User: A tyrosine on a target helix, with several side chains of a 70-residue minibinder gathered around it, is the landmark of this site. The target is a Sel1 repeat family protein from Acinetobacter.

Target sequence: MDITKIIDLLKNTLLTYFKHKDIHHPLYISEAYLYYQRARYYEFLIIPNHFHTDQNKTLFSDSNERNAMWCFLRSATKGHSSAQFKLGQCYLNGQLGLVSNTLKAKEWLKLAANQGHIEAQSELNKISTPQRLC

Starting binder: SPTMTKEQVLQEIRDLLPEFANTPKERRLSRAFMRAAEEEFGKVPDGKQLSIKEIAAILKKTLKKARAAN

Here is the predicted structure of the unmutated complex.
Amino acid sequence: MDITKIIDLLKNTLLTYFKHKDIHHPLYISEAYLYYQRARYYEFLIIPNHFHTDQNKTLFSDSNERNAMWCFLRSATKGHSSAQFKLGQCYLNGQLGLVSNTLKAKEWLKLAANQGHIEAQSELNKISTPQRLC
Amino acid sequence: SPTMTKEQVLQEIRDLLPEFANTPKERRLSRAFMRAAEEEFGKVPDGKQLSIKEIAAILKKTLKKARAAN
């Protein structure tokens, strides 16, 4: 929840900056960004496995995890680069209910990197580097 | 209370700036703000967890720098 305060601080700073530069029209927030933030809200609500009891695992893990993934997917499909990066990570690591799939991970990471997402490019470089087995 | 590294804050700015950048002028102003943010947050040690107060202080410096840029 406190990440919301940091995002509000950033929004207010940017509003101040653009008003100083004589940008006076209200800024609109895209659906891609809205779904990205909604996904992160659902992700925040996921209870870490080490705190799960038998009774609460299904109620919180399944619904919040599913909602987070669907909102990330909607955001990424609409072109949001950080959502595309997130999906790439989830496919690499089998997170948010996804089965690991390096091919799908690369596809999403490439889309994010092509938009200038720095960590997505770093992840692609790691996947492209041969690993040595001893 | 949440903390963030400089890299996490910079990525949040990169995510938010396109929502303000619909015209060529707005895109130029967004790039200028982003450069100022990279410079000011670049002074932070790698891996340091920044509190909201520390982030606000660096953003004030960023704003001053970006406002002065042409």
């Amino acid at each position: 929840m406190d990440i919301t305060k940091i995002i509000d601080l950033l929004k207010n700073t940017l509003l101040t900056y653009f008003k100083h530069k004589d940008i006076h029209h209200p800024l609109y927030i895209s659906e891609a960004y809205l779904y990205y933030q909604r996904a992160r809200y659902y992700e925040f609500l996921i209870i870490p496995n080490h705190f799960h009891t038998d009774q609460n695992k299904t109620l919180f893990s399944d619904s919040n995890e599913r909602n987070a993934m669907w909102c990330f997917l909607r955001s990424a499909t609409k072109g949001h680069s950080s959502a595309q990066f997130k999906l790439g990570q989830c496919y690499l690591n089998g997170q948010l209910g996804l089965v690991s799939n390096t091919l799908k991970a690369k596809e999403w990471l490439k889309l994010a990197a092509n938009q200038g997402h720095i960590e997505a490019q770093s992840e692609l470089n790691k996947i492209s580097t041969p690993q040595r087995l001893c | 209370s949440p903390t963030m590294t400089k890299e996490q804050v910079l990525q949040e700015i990169r995510d938010l700036l396109p929502e303000f950048a619909n015209t060529p002028k707005e895109r130029r102003l967004s790039r200028a703000f982003m450069r100022a943010a990279e410079e000011e947050f670049g002074k932070v040690p790698d891996g340091k967890q920044l509190s909201i107060k520390e982030i606000a202080a660096i953003l004030k410096k960023t704003l001053k720098k970006a406002r002065a840029a042409n």

What surrounds that tyrosine, and how are variants judged?

Model: Target Y17 lies along a largely hydrophobic helical face, with polar residues such as R40, H80 and S82 off to one side. Each binder variant is compared with the reference, the best design so far. All structures and changes in binding here are predicted, not measured.

User: How would binding shift if the binder took on L29K, in helix 2?

Model: It would probably not shift. Lysine keeps leucine's contacts with target Y17 and F18, loses K21 and adds a hydrogen bond to the Y17 backbone. Its long carbon chain plausibly stands in for leucine. The starting design remains the reference.

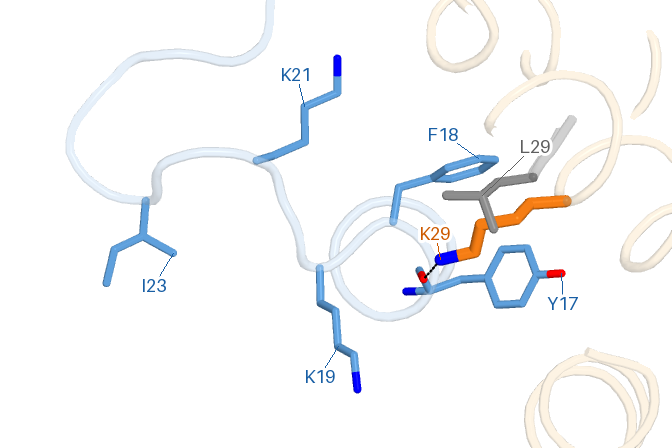
L29K near target Y17, F18 and K21, with the old side chain gray, the new one orange and target residues blue. Only one of the repeated predictions is pictured each time, with dashes for its possible hydrogen bonds; the description keeps to bonds found in a majority of the models.

User: Statement: E19S with F20I, in helix 1, would impair recognition. True?

Model: True, recognition is predicted to suffer. Serine gives up glutamate's hydrogen bonds to target S30. Isoleucine retains target L14, F18 and L27 and gains a backbone hydrogen bond with Y28, but loses L15. Either mutation could be responsible.

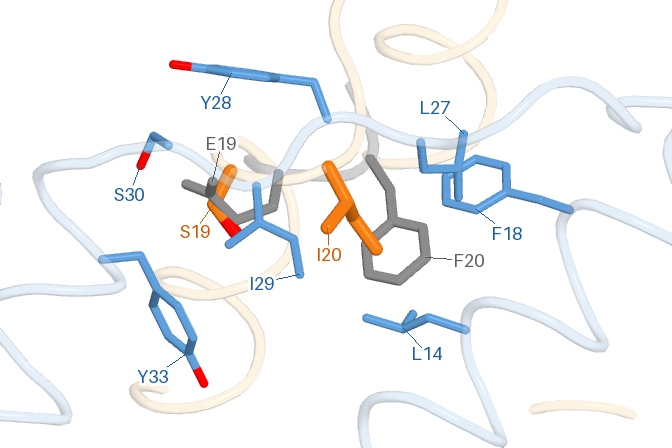
E19S and F20I with target L14, F18, L27 and S30.

User: Rate Q11M, also in helix 1, as positive, negative or null for affinity.

Model: Negative, most likely. Glutamine hydrogen-bonds to target S82 and rests against H117. Methionine only grazes S82, suggesting that this spot needs a polar tip.

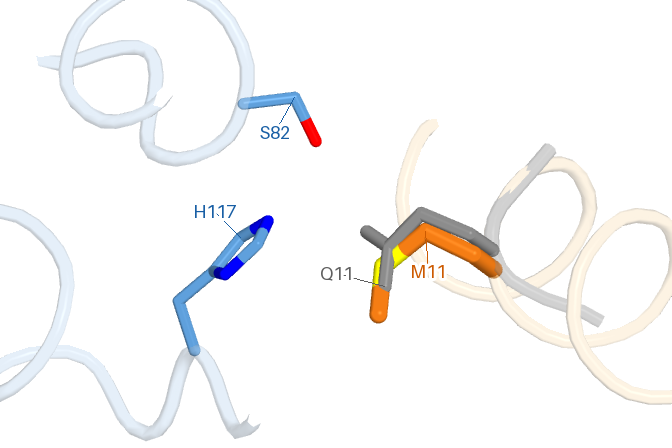
Q11M beside target S82 and H117.

User: Claim: the variant with R14Y in helix 1 and I55W in helix 3 binds better than the reference. Agree?

Model: Disagree; predicted binding is far worse. Tyrosine loses arginine's faint touch on target I118, while tryptophan meets target I6 just as isoleucine does. Binder E19 also loses part of its hold on target I29 and S30. The two mutations' effects cannot be separated.

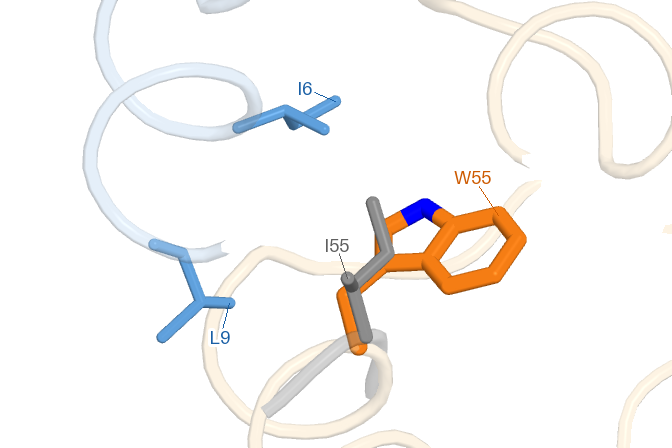
I55W near target I6 and L9, with the old binder laid onto the new pose.

User: What would L59Y, in helix 3, do to binding?

Model: Probably little. Tyrosine covers target L9 and L10 as leucine does, so there seems to be room for a ring but no benefit. The reference is unchanged.

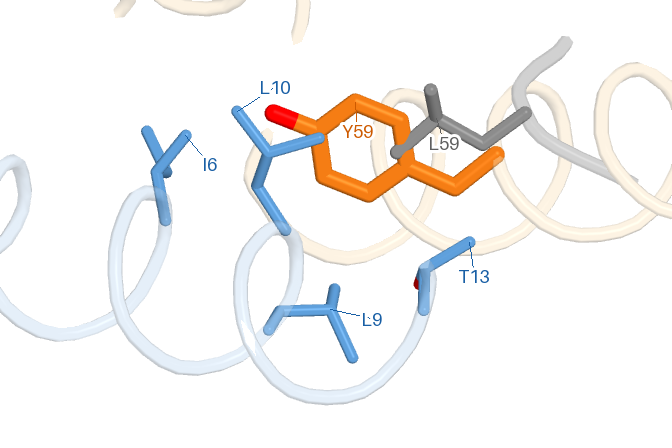
L59Y against target L9 and L10.

User: Statement: M4W, in the opening loop, with D15R, in helix 1, would impair recognition. True?

Model: True, and severely in the prediction. Tryptophan adds target I7 to methionine's I3 and I6, but arginine loses aspartate's contact with target H80 and hydrogen bond to S82. The binder shifts, breaking the salt bridge from its E12 to target R40 and the bond from its Q11 to S82.

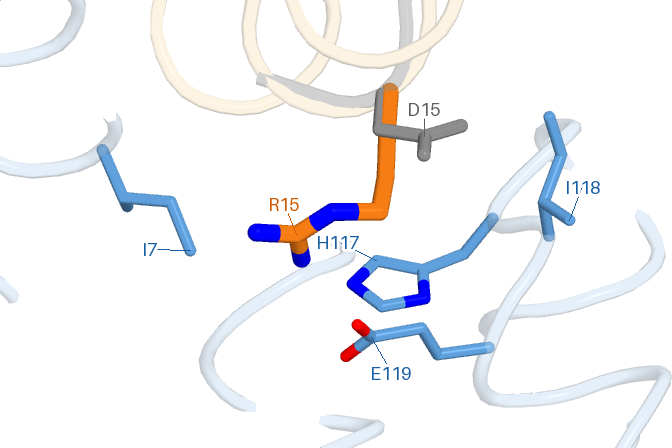
D15R with target I7, H117, I118 and E119, the old binder laid onto the new pose.

User: How does N22A, in a loop, with F33N, in helix 2, rate for affinity?

Model: Strongly negative, most likely. Neither residue at binder position 22 holds the target steadily. Phenylalanine spans target T13, L14 and Y17, whereas the small, polar asparagine reaches only Y17. Lost hydrophobic cover is a plausible cause, though F33N is not isolated.

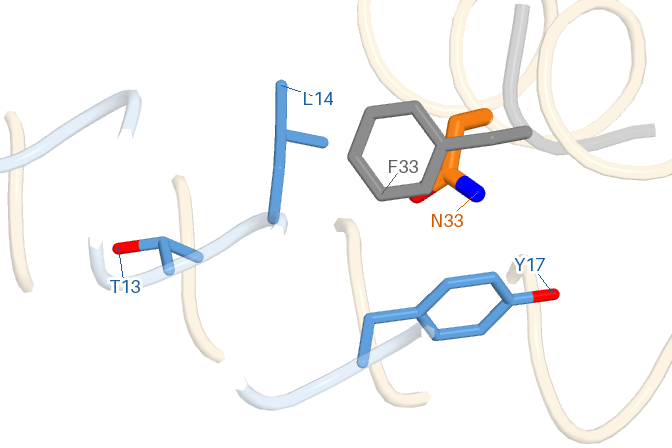
F33N beside target T13, L14 and Y17.

User: Claim: the F20P variant is the better binder. Agree?

Model: Disagree; it is expected to bind far worse. Phenylalanine nestles among target L14, L15, F18 and L27, and proline holds none of them. Proline may also distort helix 1, since neighboring E19 loses its hydrogen bonds to target S30.

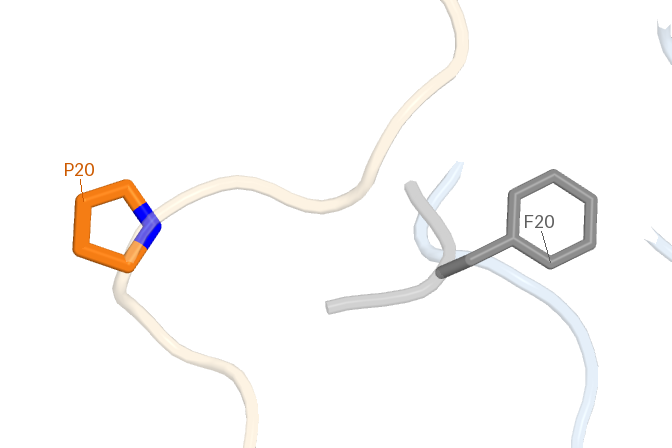
F20P, with the old binder laid onto the new pose and no target residue close enough to draw.

User: How would binding respond to D15L?

Model: It would likely weaken greatly. Leucine cannot hydrogen-bond to target S82, and it leaves H80 for Q37. The links from binder Q11 and E12 to target S82 and R40 disappear too.

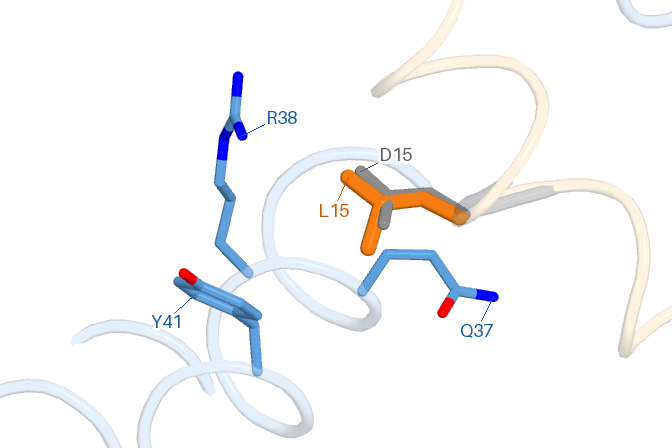
D15L near target Q37, R38 and Y41, with the old binder laid onto the new pose.

User: Statement: D15S would impair recognition. True?

Model: True, with a large predicted loss. Serine is polar but only brushes target H80 and S82. Taken with leucine and arginine, this suggests that the site favors aspartate's particular reach and negative charge.

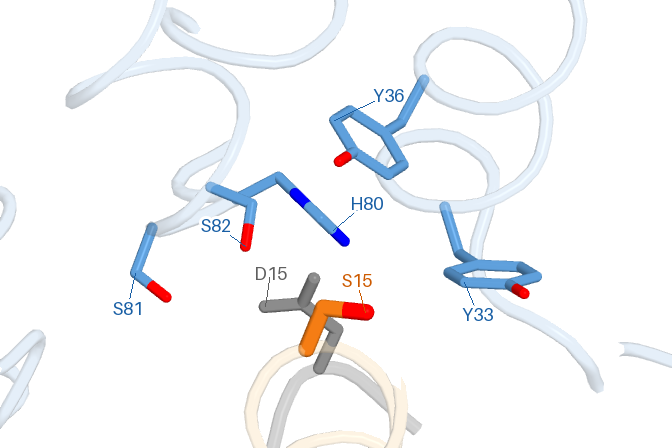
D15S among target Y33, Y36, H80 and S82.

User: Rate M4F with I52M, in helix 3, for affinity.

Model: Null, most likely. Phenylalanine keeps target I6 but loses I3, while methionine adds target L9 to isoleucine's K5 and I6. Both may be tolerated, or their effects may cancel. Neither is carried forward.

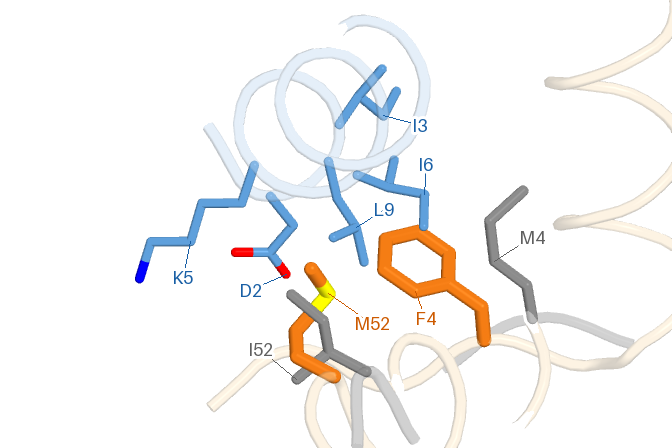
M4F and I52M near target I3, K5, I6 and L9.

User: Claim: E19F with N22M beats the reference. Agree?

Model: Disagree; modelled binding is far worse. Phenylalanine touches target P26 and I29 but cannot replace glutamate's hydrogen bonds to S30. Methionine finds target H25, yet the binder moves and its Q11, E12 and D15 lose contacts with target S82, R40 and H80.

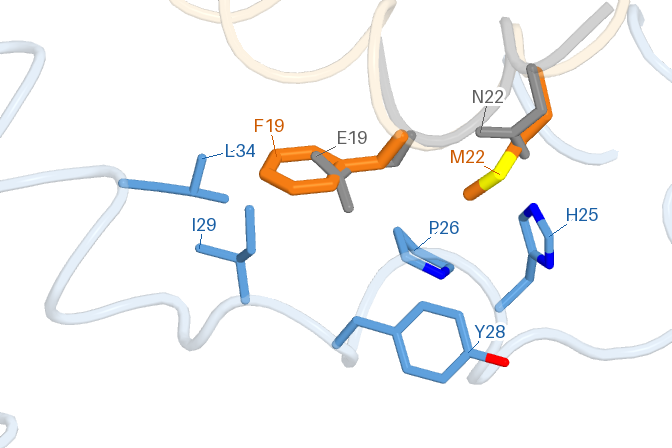
E19F and N22M near target H25, P26 and I29, with the old binder laid onto the new pose.

User: How would binding shift with R14E?

Model: It would likely weaken greatly. Arginine's faint contact with target I118 goes, as do those of binder Q11 with target S82 and binder D15 with target H80. Another acid near binder D15 and target E119 may be repelled, though that is an inference.

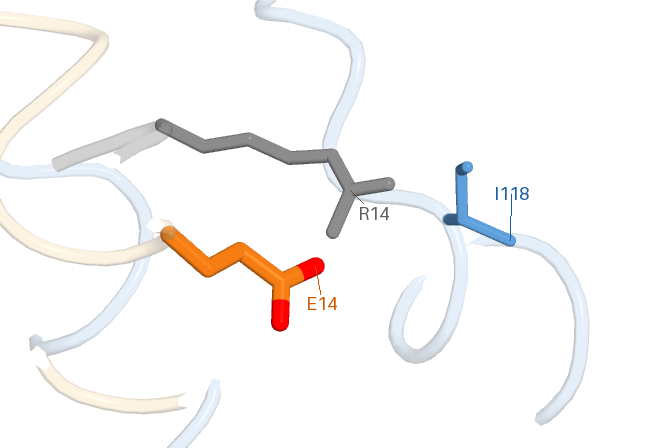
R14E near target I118.

User: Statement: P2Y, in the opening loop, with R14Q would impair recognition. True?

Model: Not true; recognition is predicted to improve. Proline reaches only target D2, while tyrosine also covers hydrophobic I3 and I6. Neutral glutamine lightly touches target G116, H117 and I118. Either could contribute, and both enter the new reference.

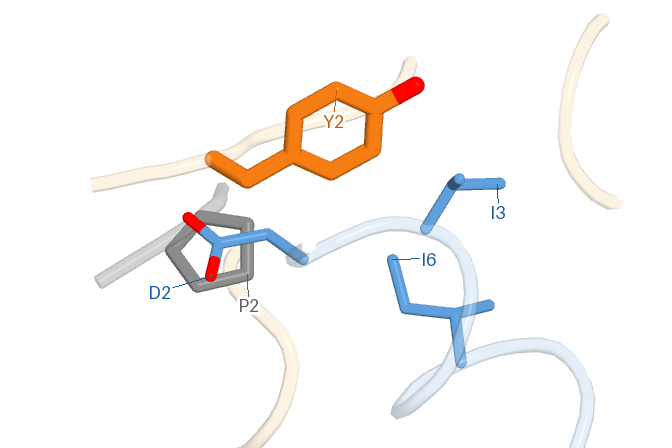
P2Y beside target D2, I3 and I6.

User: Rate R67K, in helix 3, for affinity.

Model: Strongly negative, most likely. In the new reference, arginine hydrogen-bonds to target H20. Lysine still touches H20 and keeps the backbone bond to target K21, but loses the H20 bond. Positive charge alone seems insufficient.

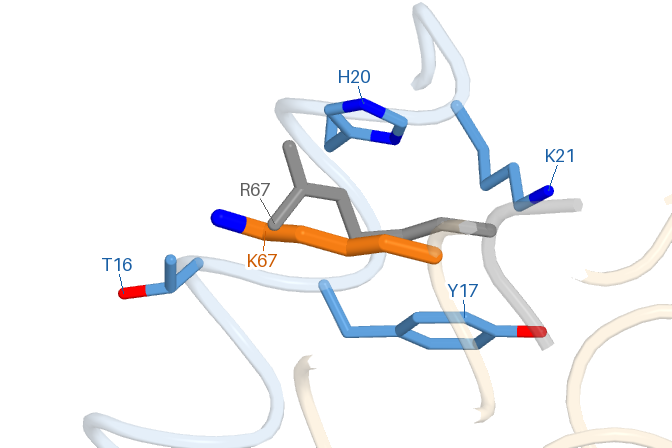
R67K near target Y17, H20 and K21.

User: Claim: M4H with E19K binds better than the reference. Agree?

Model: Disagree; it is predicted to be far worse. The variant cannot be placed reliably, so its contacts are unknown. It replaces a hydrophobic partner of target I3 and I6 and reverses the charge facing S30, and either might matter.

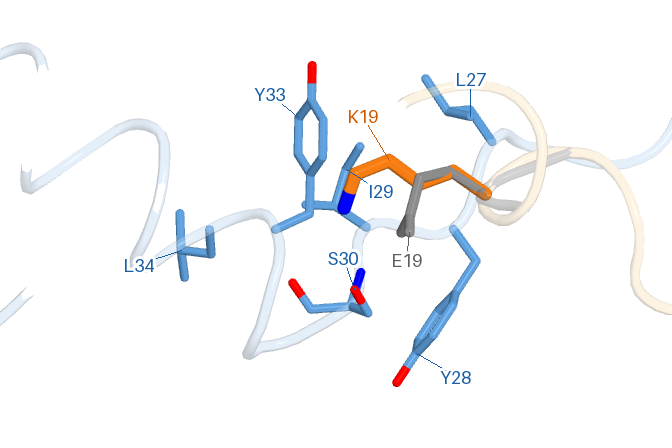
E19K near target I29, S30 and Y33, with the variant laid onto the earlier design's pose.

User: How would F33P with R67K affect binding?

Model: It would likely weaken greatly, and the binder's position is too uncertain to describe contacts. R67K is already costly alone. Proline removes the ring facing target T13, L14 and Y17 and could disrupt helix 2, but its share is unknown.

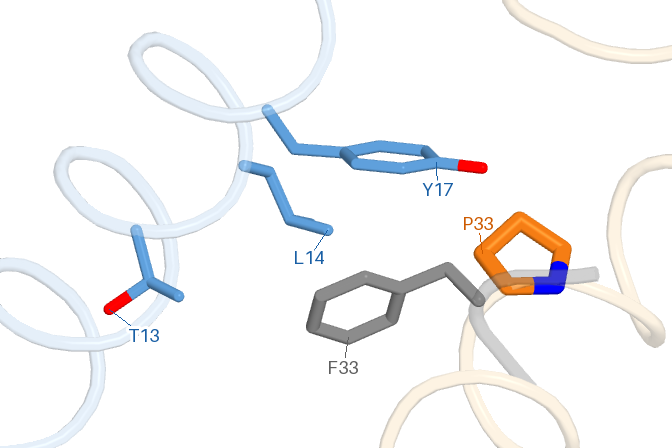
F33P near target T13, L14 and Y17, with the variant laid onto the earlier design's pose.

User: Statement: Y2F would impair recognition. True?

Model: Not true; predicted recognition improves. Both rings touch target D2, I3 and I6, so the contacts do not explain the gain. Perhaps a ring without a hydroxyl better suits the two isoleucines. This variant becomes the reference.

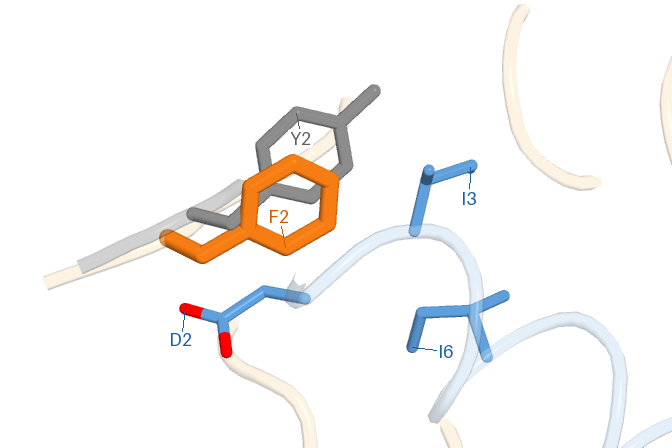
Y2F against target D2, I3 and I6.

User: Rate F2L for affinity.

Model: Strongly negative, most likely. Leucine touches the same three target residues, but hydrogen bonds from binder E19 to target Y28 and binder R67 to target H20 vanish. A broad ring may steady the whole pose, though the local contacts do not show how.

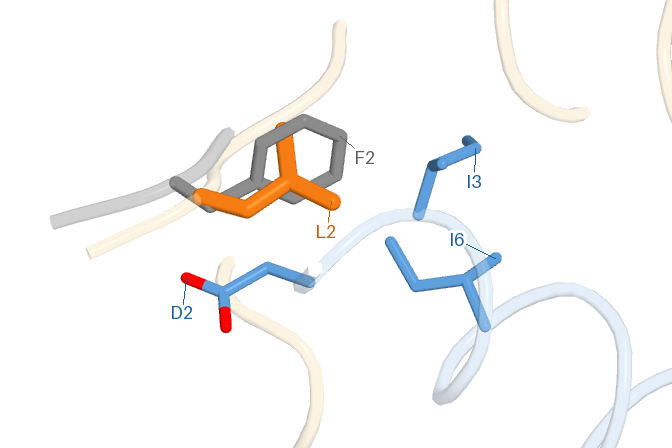
F2L against target D2, I3 and I6.

User: Which design is best overall?

Model: The one carrying P2F and R14Q relative to the start. It is predicted to bind far better, with a confidently modelled interface in which binder Q14 hydrogen-bonds to the backbone of target G116.

Final binder: SFTMTKEQVLQEIQDLLPEFANTPKERRLSRAFMRAAEEEFGKVPDGKQLSIKEIAAILKKTLKKARAAN

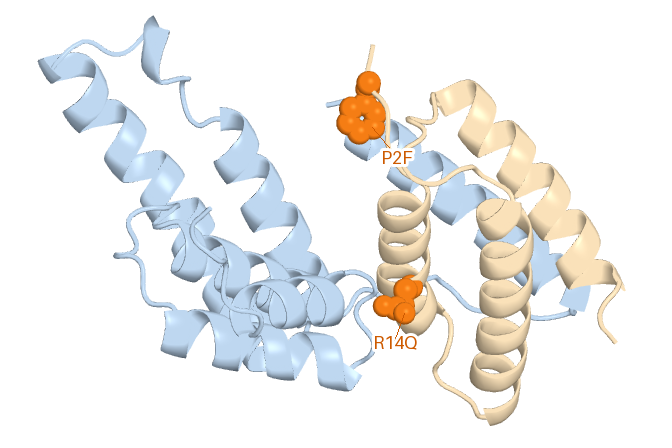
The final complex, with the target pale blue, the binder pale orange and side chains that differ from the start as orange spheres.

User: What does this target want from a binder?

Model: The predictions favor hydrophobic cover along the target helix, held in place by specific polar contacts. They favor aromatic rings at three binder positions: F2 over target I3 and I6, F20 among L14, L15, F18 and L27, and, less directly established, F33 against T13, L14 and Y17.

The favored polar pairings, binder first, are Q11 and D15 with S82, E19 with S30, and R67 with H20. Binder E12 keeps its salt bridge to target R40, though it is never varied, and the best design has neutral glutamine at 14. Binder positions 29 and 59 tolerate the substitutions tried, as do 4 and 52 when changed together to other hydrophobic residues.

The predictions argue against replacing those polar anchors, even with lysine for arginine, and against an acid at 14, leucine at 2 or proline in the contact helices.